# Reshaping a nanobody against a helix-turn-helix protein

A phenylalanine projects from a helix in the binding site of our target, an HTH cro/C1-type domain-containing protein from Sphingomonadaceae. All structures and binding outcomes here are computed by a model, not measured.

Target: MPISRLDMEQQHPLDSLFASAKANRIPMSRVCERAGVDPTTPSRWKRGLTRPTADKLFELQKALAVLVEEREAEIAAVSN

Starting nanobody: QVQLQESGGGLVQAGGSLRLSCAGSGRYFFSAIKAWFRQAPGKEREFVSSITLHPVSYVYRDSVKGRFTIARDNAANAVYLQMNSLKPEDTAVYYCAAYRWRATHVYWGQGTQVTVSS

Backbone model:
Amino acid sequence: MPISRLDMEQQHPLDSLFASAKANRIPMSRVCERAGVDPTTPSRWKRGLTRPTADKLFELQKALAVLVEEREAEIAAVSN
Amino acid sequence: QVQLQESGGGLVQAGGSLRLSCAGSGRYFFSAIKAWFRQAPGKEREFVSSITLHPVSYVYRDSVKGRFTIARDNAANAVYLQMNSLKPEDTAVYYCAAYRWRATHVYWGQGTQVTVSS
Repeated sequence: MPISRLDMEQQHPLDSLFASAKANRIPMSRVCERAGVDPTTPSRWKRGLTRPTADKLFELQKALAVLVEEREAEIAAVSN
Repeated sequence: QVQLQESGGGLVQAGGSLRLSCAGSGRYFFSAIKAWFRQAPGKEREFVSSITLHPVSYVYRDSVKGRFTIARDNAANAVYLQMNSLKPEDTAVYYCAAYRWRATHVYWGQGTQVTVSS
């Protein structure tokens, strides 16, 4: 599959999202599930089968933030 | 609670530039997501751009990529939208939004008008 300049440029925002999920030890499948996104969708973007939309990336950003906040809230409740 | 105030809108000719600012205060201003939306008369509010805190990442609506840049200034408790190469179709009220804990609450500013003339 040929890699275009546009495809390479769009991989940066997606890679940042993957790196963030990994750094927080949250599986990308959990992020997709929370966002209502098919868990295979990020793999399709990496393989060049489909292109991510801004709305989709924004939904994934929101889902990850929620999952991180929920984990922090659960930790705080147990620590009391 | 989060309080948001946009500024920097105005009238500009096509091809011009504006910088919008969103000043925030309150307990959750540094929450994970800040975003810009816009709404033209008779249309639904639409997503323009967003920035996250961990790690910093950016999303842009396709029609503004390469022309708009979202940024933040932690010292000023502010988020900015630099808008270059403005087009008449960018005319709208621009809103700052903050997504709060568990994303169950979204706080909106009151909006700032951007008008791009031919």

Numbering runs sequentially along each chain, not by an antibody scheme. Initially, binder Ala35, Phe47, Ser50 and Tyr99 surround that phenylalanine, target Phe58, while binder Ser50 and Ser57 hydrogen-bond to target Gln61. Each mutant changes the best nanobody so far, called the parent sequence.

## 1. Positions 55, 102, 103

What happens on changing proline 55 to alanine, arginine 102 to leucine and alanine 103 to serine?

Result: Computed binding drops sharply. In the parent, Pro55 (binding loop CDR2) touches target Ser20, while Arg102 (CDR3) meets target Glu70. The mutant has no reliable placement, so its contacts cannot explain the drop.

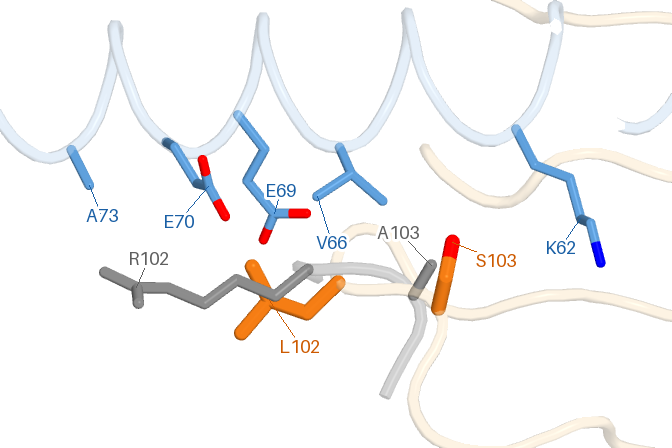
Arginine 102 to leucine and alanine 103 to serine near target Val66 and Glu70, with old side chains gray, new ones orange and target residues blue. Dashes in these pictures mark polar contacts in a single prediction; only those that persist from model to model count as bonds in the text.

## 2. Positions 54, 57, 99

What about histidine 54 to asparagine, serine 57 to glutamate and tyrosine 99 to arginine?

Result: These changes are predicted to destabilize the complex greatly. No dependable pose emerges. New charges may disturb the places where Ser57 bonds to target Gln61 and Tyr99 meets target Phe58 and the positive Lys62.

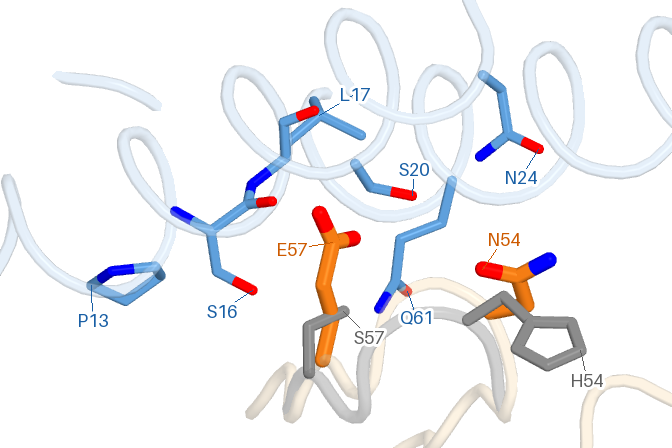
Histidine 54 to asparagine and serine 57 to glutamate, overlaid on the parent pose near target Ser20 and Gln61.

## 3. Positions 35, 52, 102

How do alanine 35 to threonine, threonine 52 to valine and arginine 102 to asparagine fare?

Result: They are computed to be highly unfavorable. The original residues touch target Phe58, Gln61 and Glu70, respectively. Branched threonine might crowd the ring, but the mutant's geometry is uncertain.

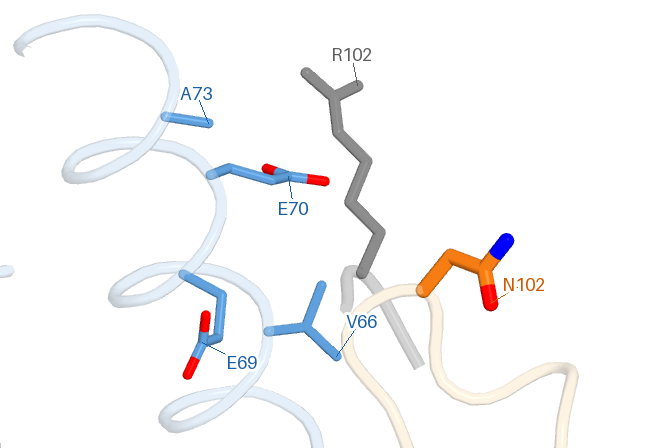
Arginine 102 to asparagine near target Glu70.

## 4. Positions 55, 101, 106

What follows from proline 55 to leucine, tryptophan 101 to valine and valine 106 to leucine?

Result: Computed binding goes up, and this mutant becomes the parent sequence. As the nanobody shifts, Leu55 trades target Ser20 for Leu64 and Val68. In CDR3, Val101 keeps target Glu69 and exchanges Ala73 for Ala65 and Val66. Leu106 reaches target Phe58 as binder Tyr99 leaves it. Better nonpolar packing probably explains the joint gain.

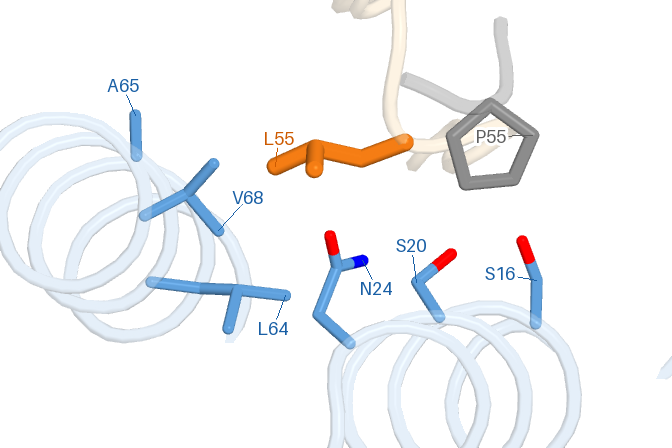
Proline 55 to leucine near target Ser20, Leu64 and Val68.

## 5. Positions 50, 101

What if we change serine 50 to phenylalanine and valine 101 to histidine?

Result: The pair is expected to reduce affinity greatly. Ser50, in CDR2, lies against target Phe58 and hydrogen-bonds to Gln61. Phenylalanine cannot make that bond and may not fit, though there is no trustworthy pose to check.

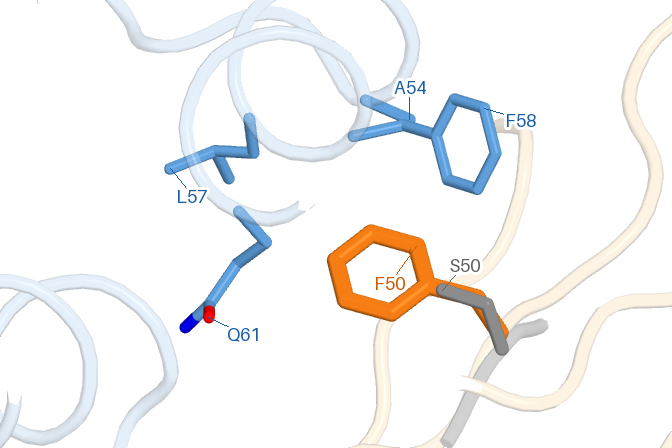
Serine 50 to phenylalanine near target Phe58 and Gln61.

## 6. Positions 52, 57, 106

Where do threonine 52 to histidine, serine 57 to tryptophan and leucine 106 to valine lead?

Result: Computed binding goes down. Trp57 spreads over target Ser16, Leu17 and Leu64 and bonds to the Pro13 backbone, but loses serine's side-chain bond to Gln61. Val106 lets go of target Phe58, and binder Tyr58 loses a backbone hydrogen bond to target Ser16. The losses apparently outweigh the added packing.

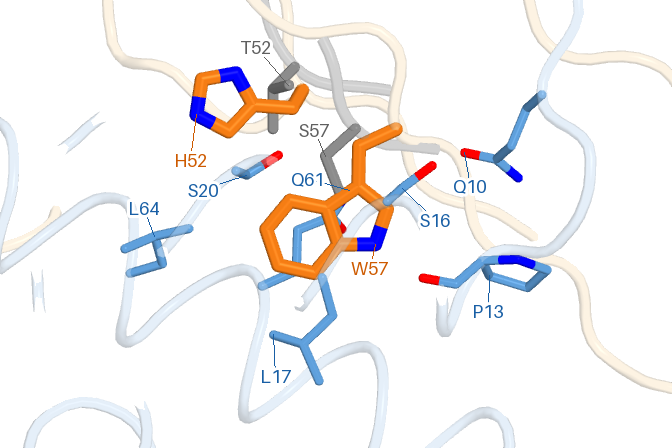
Serine 57 to tryptophan and threonine 52 to histidine near target Pro13, Leu17 and Gln61.

## 7. Positions 29, 57, 99

How about phenylalanine 29 to serine, serine 57 to isoleucine and tyrosine 99 to leucine?

Result: The combination is computed to be unfavorable. Position 29 makes no lasting contact, and Leu99 keeps target Lys62. Ile57 trades a hydrogen bond for packing against target Pro13 and Ser16. The pose moves, separating binder Val59 from target Gln61 and binder Val101 from target Ala65, which may contribute.

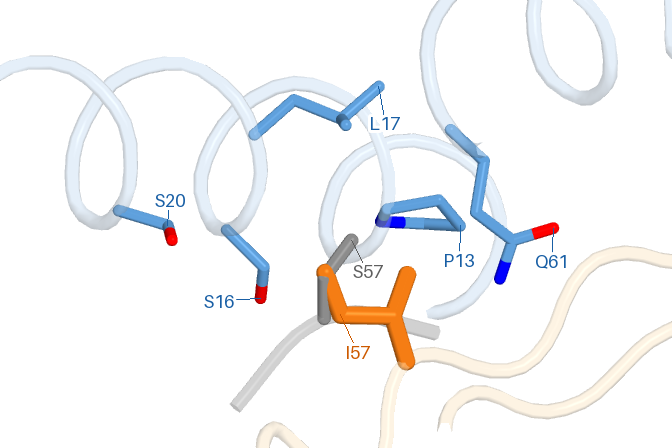
Serine 57 to isoleucine near target Pro13 and Ser16.

## 8. Positions 33, 35, 57

What comes of isoleucine 33 to leucine, alanine 35 to methionine and serine 57 to phenylalanine?

Result: This mutant is predicted to destabilize the complex. In CDR1, Leu33 swaps target Phe58 for Ala65, while Met35 keeps the ring. Phe57 covers target Pro13, Ser16 and Leu17. Added bulk may drive the accompanying shift, which breaks the salt bridge from binder Asp62 to target Arg51.

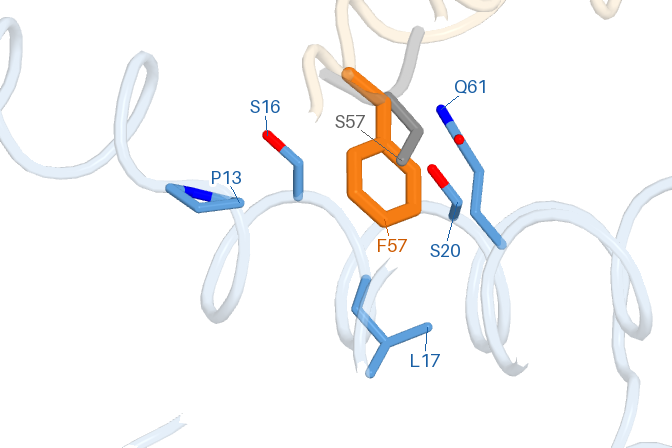
Serine 57 to phenylalanine near target Pro13 and Leu17.

## 9. Positions 50, 59, 99

What do serine 50 to leucine, valine 59 to lysine and tyrosine 99 to glutamate do?

Result: Computed binding falls steeply, with no convincing pose. Leucine cannot preserve serine's hydrogen bond, and lysine's charge may suit poorly the spot where Val59 meets target Ala54 and Leu57.

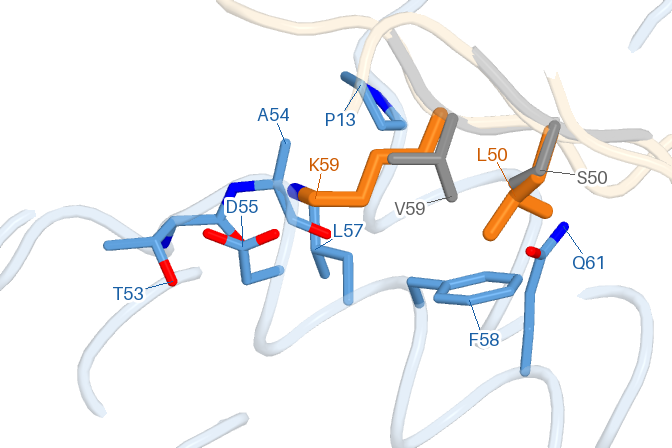
Valine 59 to lysine and serine 50 to leucine, overlaid on the parent pose near target Leu57 and Phe58.

## 10. Positions 57, 58

What if serine 57 to isoleucine comes with tyrosine 58 to isoleucine?

Result: The pair is expected to enhance affinity, and both changes carry forward. Ile57 loses serine's side-chain bond but keeps its backbone bond to target Gln61, and rests against target Ser16, Leu17 and Gln61. Ile58 gives up tyrosine's contacts with target Met8 and Ser16, and binder Phe37 reaches target Phe58. Since Ile57 also appears in mutant 7, its value seems to depend on the accompanying changes.

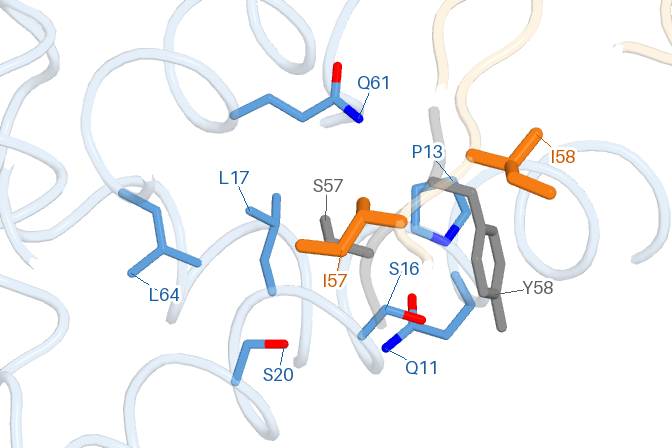
Serine 57 and tyrosine 58 to isoleucine near target Ser16, Leu17 and Gln61.

## 11. Positions 50, 106

How does the complex respond to serine 50 to alanine and leucine 106 to valine?

Result: Computed binding plunges, leaving the pose unresolved. Both parent residues touch target Phe58, and alanine lacks the hydroxyl to bond with target Gln61. Either trim could be responsible.

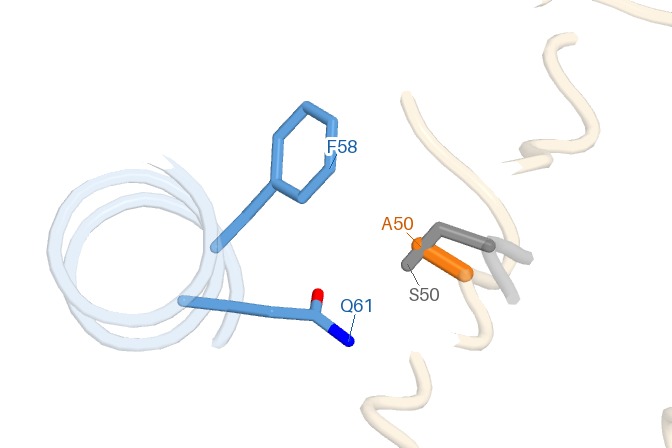
Serine 50 to alanine near target Phe58 and Gln61.

## 12. Positions 55, 57, 58

What about leucine 55 to tyrosine, isoleucine 57 to glutamate and isoleucine 58 to leucine?

Result: These changes are expected to reduce affinity. Position 55, back beside target Ser20 in this parent, moves to Val68, while position 58 stays peripheral. Glu57 gains a hydrogen bond to target Ser20 but stops packing against Gln61, and its charge may be costly beside target Leu17.

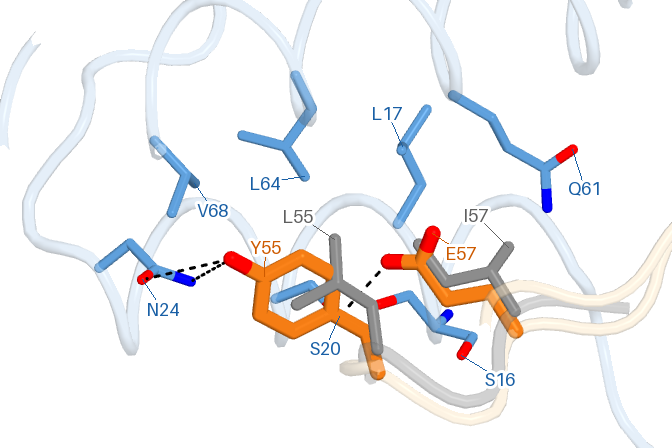
Isoleucine 57 to glutamate and leucine 55 to tyrosine near target Ser20 and Val68.

## 13. Positions 33, 55, 99

What follows from isoleucine 33 to serine, leucine 55 to lysine and tyrosine 99 to isoleucine?

Result: The trio is computed to be strongly unfavorable. Ile33 and Tyr99 both lean on target Lys62 in the parent. Smaller replacements may remove that support, although no credible pose confirms it.

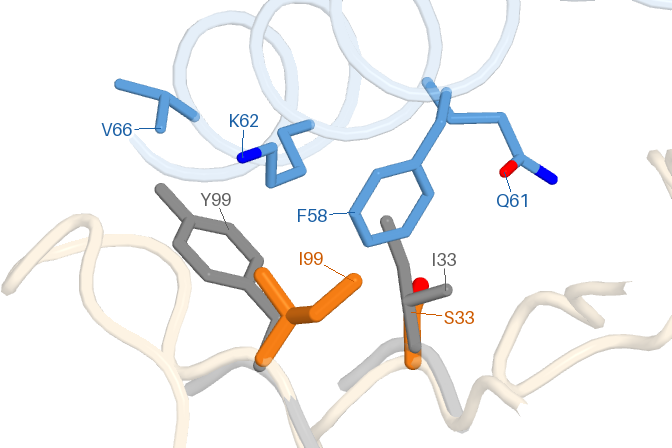
Tyrosine 99 to isoleucine and isoleucine 33 to serine, overlaid on the parent pose near target Lys62 and Val66.

## 14. Positions 51, 55, 59

How do isoleucine 51 to threonine, leucine 55 to tryptophan and valine 59 to tyrosine fare?

Result: They are predicted to destabilize the complex severely. Ile51 only grazes the target, whereas Val59 sits against target Ala54, Leu57 and Gln61. Large rings may crowd CDR2's surface, but the mutant cannot be placed reliably.

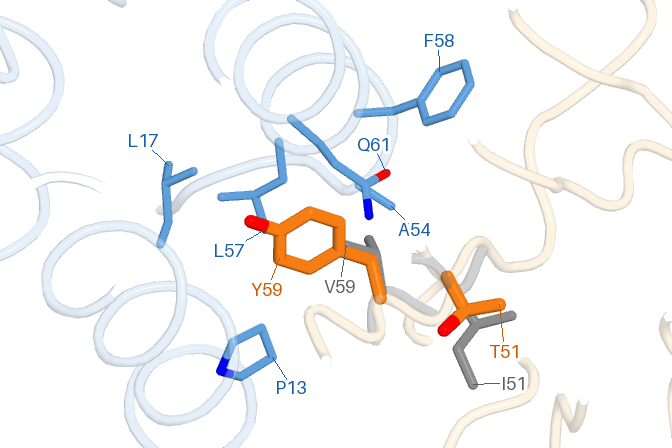
Valine 59 to tyrosine and isoleucine 51 to threonine near target Leu57 and Gln61.

## 15. Positions 34, 52, 54

What comes of lysine 34 to valine, threonine 52 to glycine and histidine 54 to lysine?

Result: This mutant is predicted to stabilize the complex and becomes the parent sequence. Where histidine has no lasting partner, Lys54 forms a salt bridge with target Glu72. Gly52 largely releases target Gln61, binder Leu55 regains target Val68, and position 34 stays off the interface. The charge pair plausibly helps, though it is not tested alone.

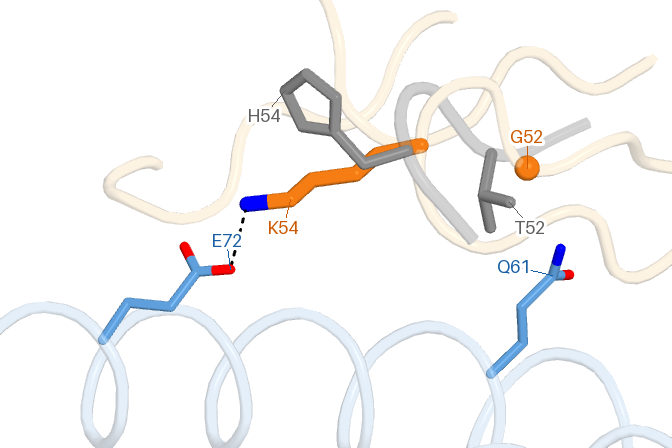
Threonine 52 to glycine and histidine 54 to lysine near target Gln61 and Glu72.

## 16. Positions 33, 55, 59

What happens with isoleucine 33 to serine, leucine 55 to phenylalanine and valine 59 to asparagine?

Result: Computed binding goes far down, and no clear pose forms. Polar replacements may undo the packing of Ile33 against target Gln61 and Lys62, and of Val59 against target Ala54 and Leu57.

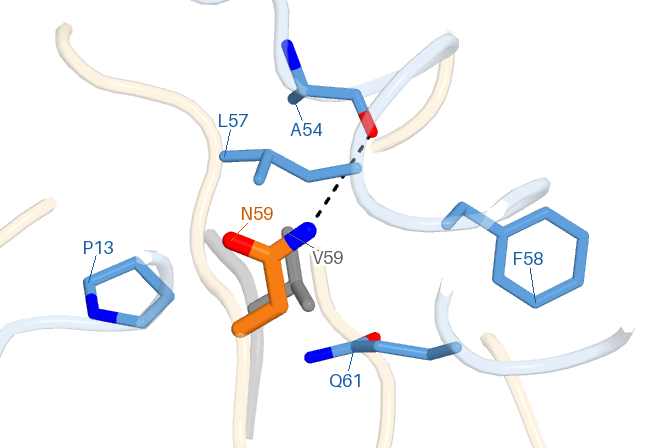
Valine 59 to asparagine near target Ala54 and Leu57.

## What this target wants

Mutant 15, which carries the changes from mutants 4 and 10, is the best overall. Its computed binding is far above the starting design's, with moderate confidence in the predicted interface.

Final nanobody: QVQLQESGGGLVQAGGSLRLSCAGSGRYFFSAIVAWFRQAPGKEREFVSSIGLKLVIIVYRDSVKGRFTIARDNAANAVYLQMNSLKPEDTAVYYCAAYRVRATHLYWGQGTQVTVSS

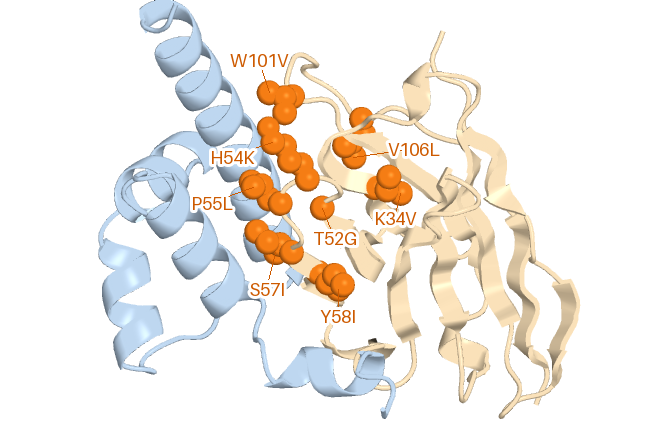
The final complex, with the target pale blue, the binder pale orange and changed side chains as orange spheres.

The predictions favor enclosing target Phe58 with small binder residues (Ala35, Ser50) and larger nonpolar ones (Phe37, Phe47, Leu106). Target Gln61 takes hydrogen bonds from binder Ser50 and the Ile57 backbone. Aliphatic side chains at binder positions 33, 55, 57, 59 and 101, together with Tyr99, cover the helices. At the edges, binder Lys54 and Asp62 pair with target Glu72 and Arg51.

The predictions disfavor mutants that replace binder Ser50 or Tyr99, shorten Leu106, put aromatic rings or glutamate at 57, or put polar or bulky residues at 59. Because every mutant combines changes, these preferences for single positions remain inferences.